# A nanobody against a Bacteroidota Fe/B12 periplasmic-binding domain protein

The nanobody covers a patch of the target made up of its proline-bearing N-terminal loop, an exposed tyrosine on a strand, and a helix running into a loop of leucines and proline. The target is an Fe/B12 periplasmic-binding domain-containing protein from Bacteroidota, possibly just one domain of it.

Target: MLSEIVSPNPEAPVMVIFGGSPIRRAEVLNLIKSIDADITAYGVLSQEEGLQLLQSLPLVSLVLIGGRYTEDQRFAIKQFIADKLPHTAVTEPGWAYTYNDENIKKDLTKKLAEKMIIRNINNKTK

Starting nanobody: DVQLQESGGGLVQAGGSLRLSCAASGSISGFYLIGWWRQAPGKEREFVARIAGSFIISLADSVKGRFTISIDSAENTLALQMNRLKPEDTAVYYCFARSESSYWGQGTQVTVSS

Predicted complex (target, then binder):
Amino acid sequence: MLSEIVSPNPEAPVMVIFGGSPIRRAEVLNLIKSIDADITAYGVLSQEEGLQLLQSLPLVSLVLIGGRYTEDQRFAIKQFIADKLPHTAVTEPGWAYTYNDENIKKDLTKKLAEKMIIRNINNKTK
Amino acid sequence: DVQLQESGGGLVQAGGSLRLSCAASGSISGFYLIGWWRQAPGKEREFVARIAGSFIISLADSVKGRFTISIDSAENTLALQMNRLKPEDTAVYYCFARSESSYWGQGTQVTVSS
Repeated sequence: MLSEIVSPNPEAPVMVIFGGSPIRRAEVLNLIKSIDADITAYGVLSQEEGLQLLQSLPLVSLVLIGGRYTEDQRFAIKQFIADKLPHTAVTEPGWAYTYNDENIKKDLTKKLAEKMIIRNINNKTK
Repeated sequence: DVQLQESGGGLVQAGGSLRLSCAASGSISGFYLIGWWRQAPGKEREFVARIAGSFIISLADSVKGRFTISIDSAENTLALQMNRLKPEDTAVYYCFARSESSYWGQGTQVTVSS
């Protein structure tokens, strides 16, 4: 059920991907792997799996909500994040921007850079 | 303040098995991530196996089907069962745990002779 890419750096930023199908989840994970950044990512296939995972991993930097999640599912996921993970960023291909690999990669790169910049300011010995 | 101590390393012939243990001074259930990394001479440290969120088991492709990671709650230890060992598994194996802070063990040497 769960799919992943694991950074050799155990302190790398952590992402959770709410995927709509095993094939597309795998494609998104491969897209993340192609970003020149040191990332650990977990891909789930249901709202229930993803929320359970977010409850277990309080240091998640970024959540991708796949385009096939419904408005109600999306609202519930975002509400949980706003309430419990206030520093976790969200990216929503197909909802916040046009769904294609270039736009996904662009938004991921932007939001991960923002997290690394904030982390560098707070930890000068990175 | 948390201390991690590996044990169980040694010399073994190819095809053999070893079981590594990592003892923690604090409760293992308190970590968001716990696992094993390894480093061979002249190489970068690489991921071997880990448990995230107390239930998400991940293994490196090179060890899938051969290595098994588990937690023994009664003994408060993390274990790595290594079967069908190959010479390329030769490395220092490190226990790693993360909560609010990150902790590494001192490492245990595993040597697999051909």

All structures are computed, and every change in binding is a prediction model's assessment of the interface, with nothing measured. Numbering is sequential along each chain, not an antibody scheme. Each candidate puts a swap into the incumbent, the best nanobody so far.

## CDR2 against the N-terminus and strand

S58R replaces a CDR2 serine that hydrogen-bonds to target E4. The candidate comes out far behind in the prediction, with no reliable binding mode. Arginine could complement glutamate's charge, but it may be too long for this spot.

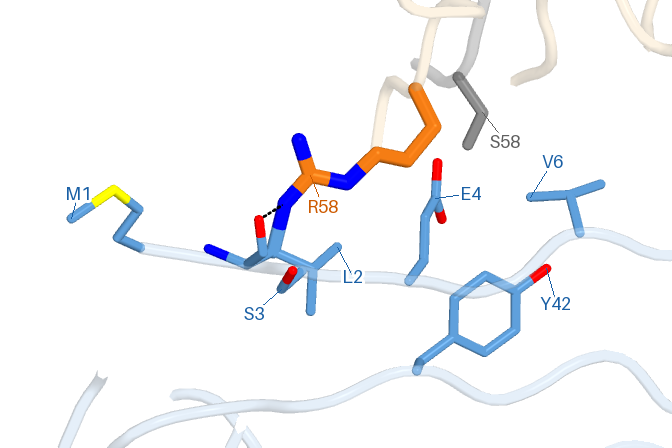
S58R near target E4, V6 and Y42, with the old side chain gray, the new one orange and target residues blue. The close-ups each come from a single predicted structure, whose polar contacts are dashed; a bond that most other predictions lack is treated as absent in the text.

I56Y changes a CDR2 isoleucine resting on target L2, Y42 and L53. It scores far below the starting design, and the model cannot place it confidently. The larger ring may not fit among these neighbors.

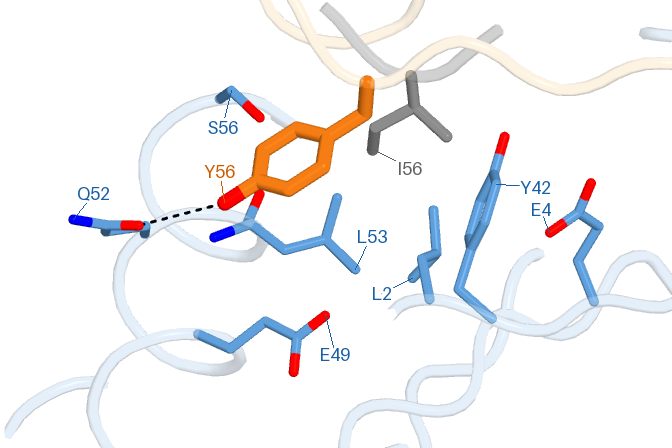
I56Y among target L2, Y42 and L53.

R50N shortens a CDR2 arginine that lies against target V6 and hydrogen-bonds to Y42. Predicted binding is stronger, and this becomes the incumbent. Asparagine keeps the Y42 bond and gives up V6. Binder A52 now meets Y42 and S58 leans on E4, while I56 leaves L2. A compact, neutral side chain may let CDR2 settle closer to the strand.

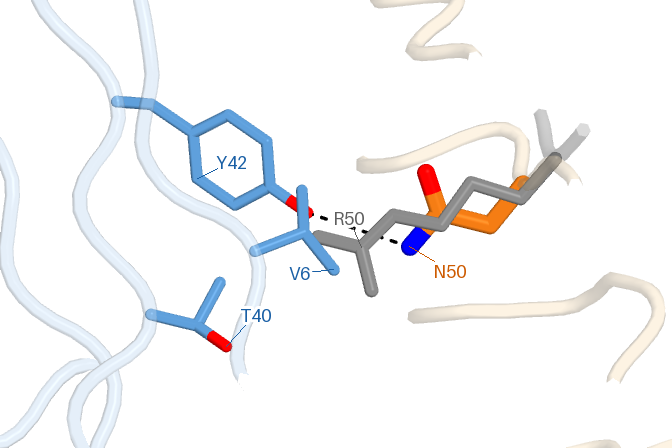
R50N beside target V6, T40 and Y42.

S58Y puts a ring in place of the serine now nestled against target E4. The candidate lands far below the incumbent, without a convincing docked structure. As with arginine, bulk is the likely problem.

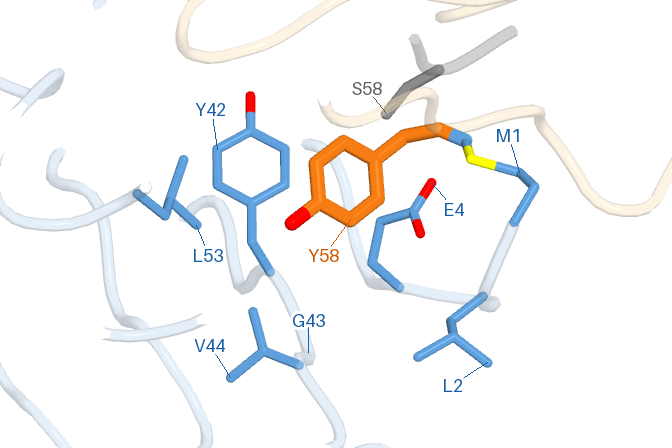
S58Y near target L2, E4 and Y42.

## Around the helix and the loop that follows it

Y32F removes the hydroxyl from a CDR1 tyrosine lying against target P58 and L59. It comes out behind in the prediction. The ring keeps both partners and binder I56 regains target L2, but binder R98 loses a salt bridge to target E11. These shifts don't clearly explain the hydroxyl's apparent value.

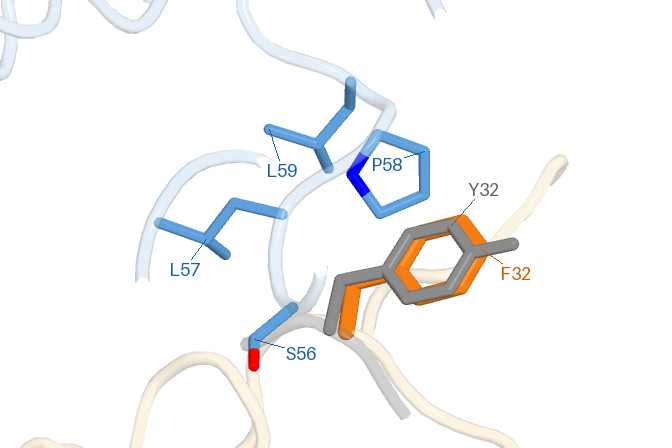
Y32F against target P58 and L59.

F55I trades a CDR2 phenylalanine, which covers Q52 and L53 on the target helix, for a branched side chain. Predicted binding is much weaker. Isoleucine reaches Q52 but misses L53, and a new backbone hydrogen bond from binder G53 to target S56 does not compensate. The broad ring probably covers the helix better.

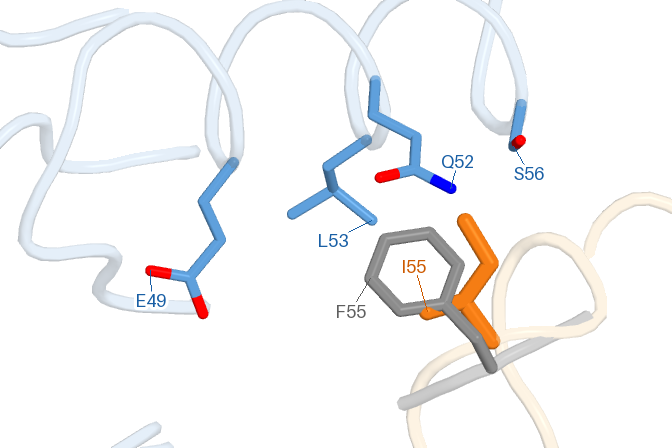
F55I along target Q52, L53 and S56.

S99D adds negative charge at a CDR3 serine that only grazes target L59. This scores far below the incumbent. Aspartate makes the same faint contact and binder I56 picks up target L2, so the contacts leave the drop unexplained.

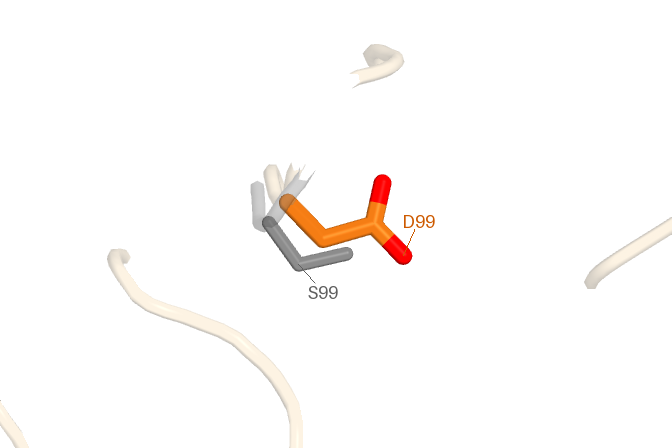
S99D, with no target residue close enough to be drawn.

## The E4 contact, the helix and the leucine loop

S58M offers a flexible, nonpolar side chain where serine touches target E4. The prediction puts it far behind and yields no dependable complex. Charged, aromatic and flexible replacements have all fared badly, which points to limited room.

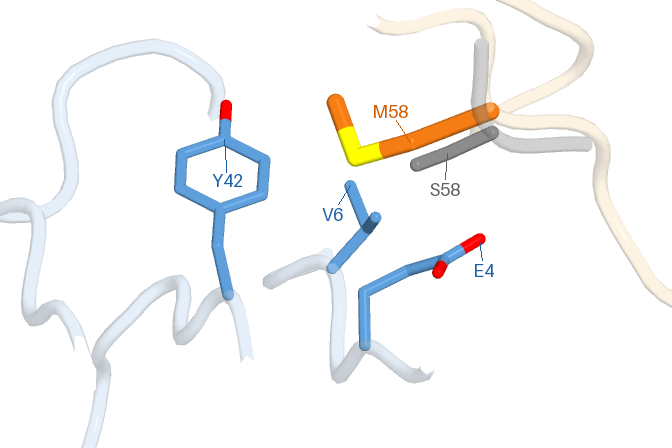
S58M near target E4, V6 and Y42.

Y32I exchanges the CDR1 ring on target P58 and L59 for an aliphatic group. Predicted binding is far weaker, with the nanobody's position left uncertain. Hydrophobicity alone seems insufficient, perhaps because proline pairs well with a flat aromatic face.

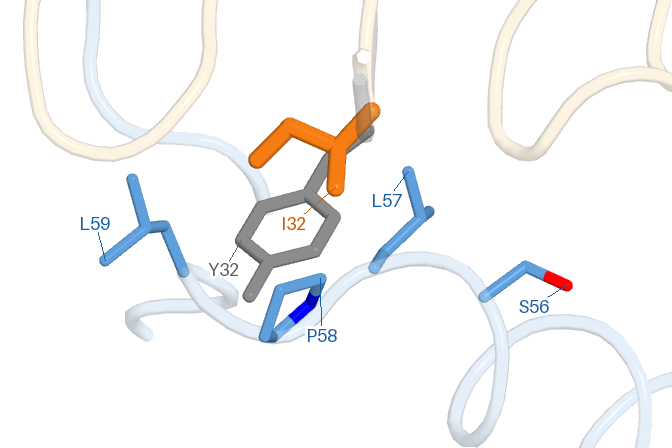
Y32I beside target P58 and L59.

F55V shrinks the side chain covering target Q52 and L53. The candidate falls far behind in the prediction. Valine leaves both and merely brushes S56. Binder I56 gains target L2 and binder F96 gains E11, while R98's salt bridge disappears. As with isoleucine, lost helix coverage is the likely cost.

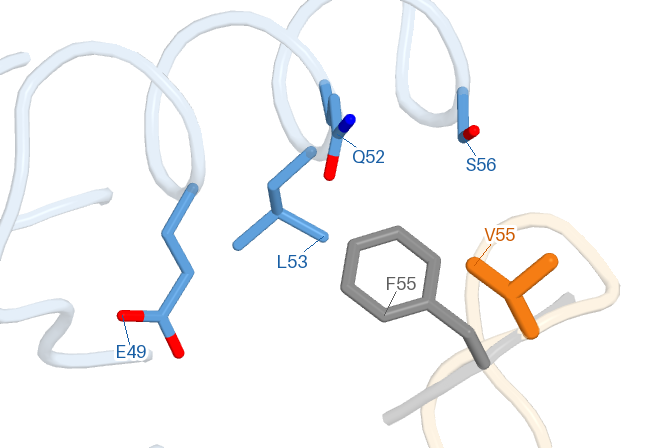
F55V facing target Q52, L53 and S56.

Y32H tries a smaller, more polar ring against target P58 and L59. It scores far below the incumbent, and no trustworthy arrangement emerges. Since phenylalanine was the mildest loss here, the site seems to prefer a six-membered ring, ideally with the hydroxyl.

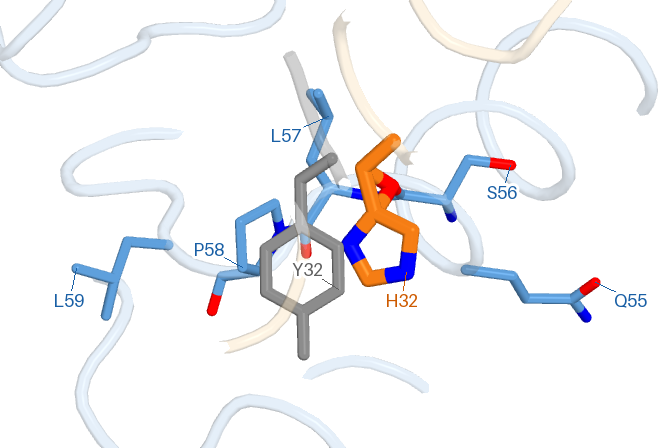
Y32H near target L57, P58 and L59.

## CDR3 on the P10–A12 loop, and CDR2's small residues

R98W replaces a well-connected CDR3 arginine. It hydrogen-bonds to the backbone of target P10 and A12, lies against E11 and L59, and forms the E11 salt bridge, though it also sits near the target's like-charged R119. Predicted binding is much weaker, and the model finds no secure placement. Tryptophan removes the possible repulsion but probably cannot reproduce arginine's hydrogen bonds.

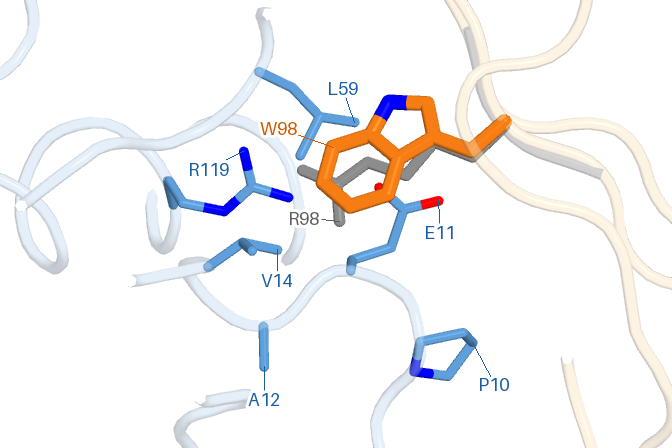
R98W laid onto the earlier design's pose, near target P10, E11, A12 and L59.

R98Y puts a hydroxyl-bearing ring in place of the same link to target P10, E11, A12 and L59. This too comes out far behind in the prediction, with no settled pose. Both results suggest the loop suits a slender, flexible side chain with several hydrogen-bond donors.

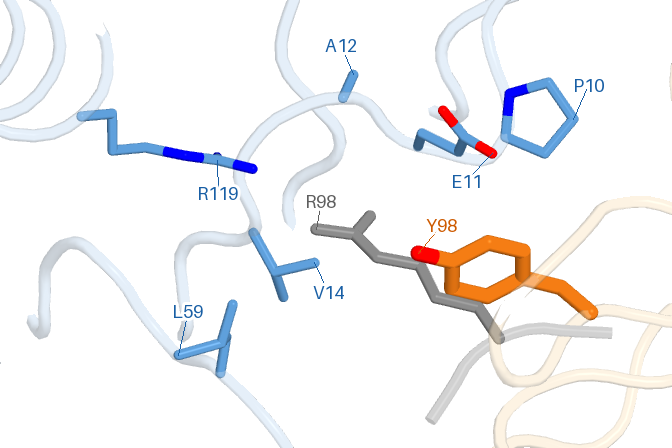
R98Y near target P10, E11, A12 and L59.

A52T enlarges a CDR2 alanine that sits against target Y42. The candidate scores far below the incumbent and cannot be docked with confidence. Threonine's branch likely crowds a spot where a methyl group fits.

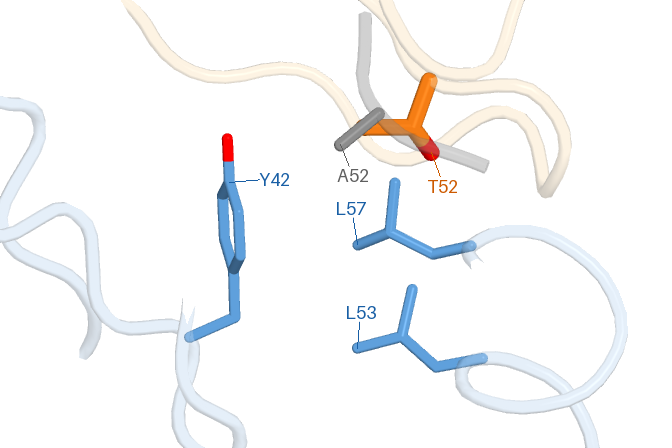
A52T laid onto the earlier design's pose, near target Y42, L53 and L57.

F96N turns a CDR3 phenylalanine resting on target P10 into a small amide. It comes out ahead in the prediction and takes over as incumbent, carrying R50N with it. Asparagine still touches P10, binder S102 gains a backbone hydrogen bond to target E11, and R98's salt bridge goes. Less bulk may let CDR3 lie closer to the loop, and the salt bridge appears dispensable.

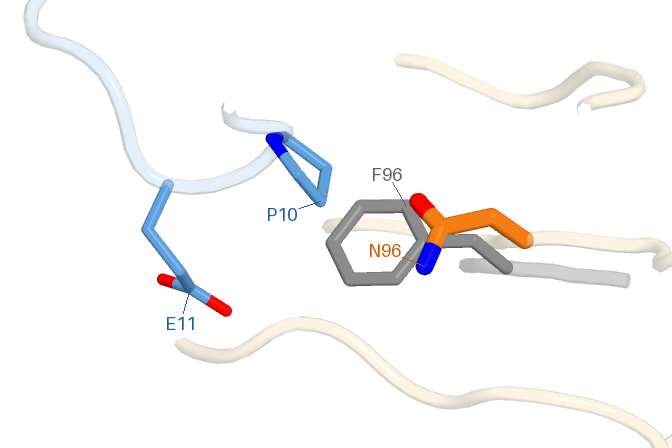
F96N beside target P10 and E11.

G53S adds a side chain to a CDR2 glycine in faint contact with target S56 and L57. Predicted binding is far weaker, leaving no credible pose. The loop may need glycine's backbone freedom, or there may be no space beside the helix.

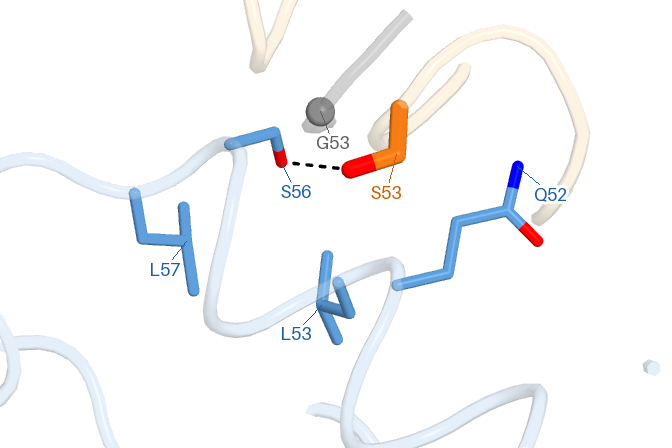
G53S near target S56 and L57.

S99D returns, now on R50N/F96N, where the serine still just skims target L59. Again it scores far below the incumbent. Aspartate stays at the margin, but binder S102 loses its backbone bond to target E11. Two losses suggest an indirect effect, perhaps on CDR3's shape or through repulsion from E11.

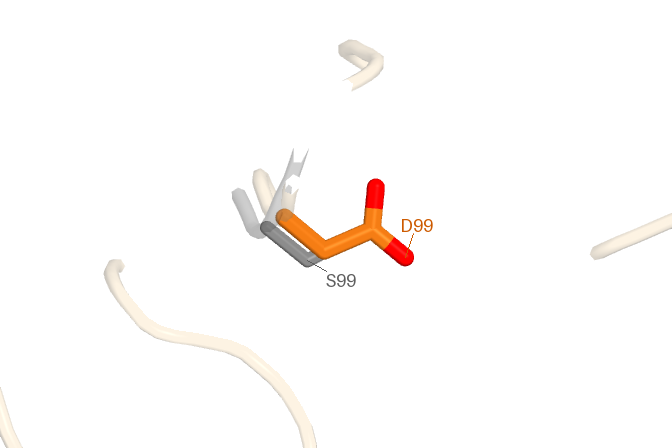
S99D, with no target residue near enough to show.

## CDR2 between E4 and the strand

S58A strips the hydroxyl from the serine against target E4. The candidate comes out about level in the prediction, so the incumbent keeps serine. Alanine maintains the E4 contact, suggesting that small size matters more here than hydrogen bonding.

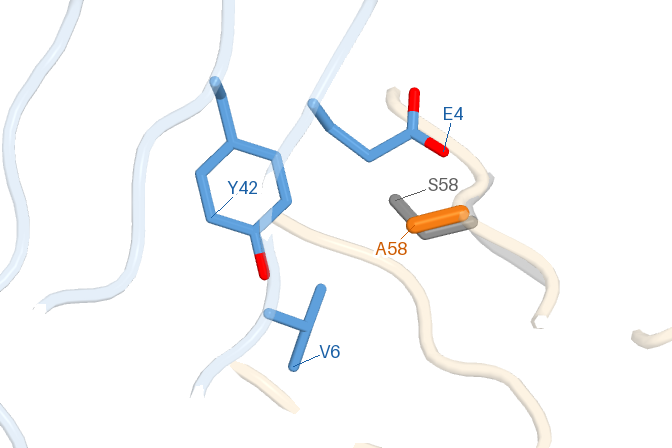
S58A near target E4, V6 and Y42.

I56Y is now made on R50N/F96N, where isoleucine touches target Y42 and L53. Predicted binding is stronger, and the swap is kept. Tyrosine retains both contacts and hydrogen-bonds to target E4 and the backbone of S3 and G43. Binder R98 also no longer sits close to target R119.

The same swap fared very badly in the starting design, so its value depends on context. Shortening nearby R50 may have made room, but no candidate separates that from the effect of F96N.

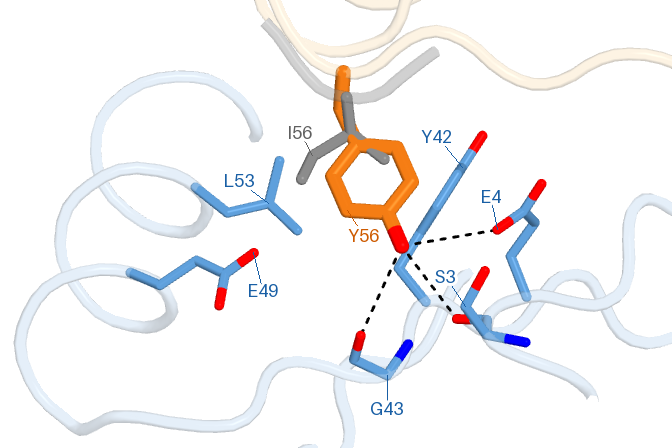
I56Y among target S3, E4, Y42, G43 and L53.

## The whole interface

The best design is R50N/I56Y/F96N. It scores far above the starting nanobody, and its predicted interface is confident.

Final nanobody: DVQLQESGGGLVQAGGSLRLSCAASGSISGFYLIGWWRQAPGKEREFVANIAGSFYISLADSVKGRFTISIDSAENTLALQMNRLKPEDTAVYYCNARSESSYWGQGTQVTVSS

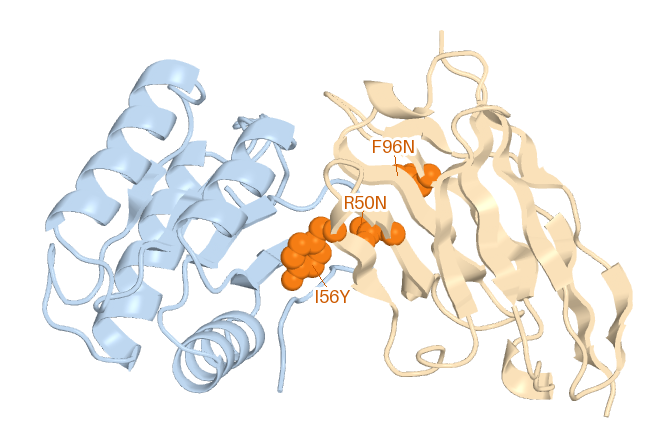
The final complex, with the target pale blue, the binder pale orange and side chains that differ from the start as orange spheres.

Around target Y42 and E4, the predictions favor a compact hydrogen-bonding residue at binder position 50, alanine at 52, and serine or alanine at 58. With N50 and N96 present, they favor tyrosine at 56, which joins nonpolar packing to polar contacts with the N-terminus and strand. On the helix and following loop they favor full-sized rings: binder F55 over Q52 and L53, and binder Y32 over P58 and L59.

At the target's P10–A12 loop, they favor binder R98 bonding to the backbone, with a small amide at 96. Binder framework residues W37, F47 and W104 also cover the N-terminal loop, and L33 meets target Y42, L57 and L59, though none of these was varied.

The predictions disfavor added bulk at binder positions 52, 53 and 58, smaller side chains at 32 and 55, aromatic rings at 98, and aspartate at 99.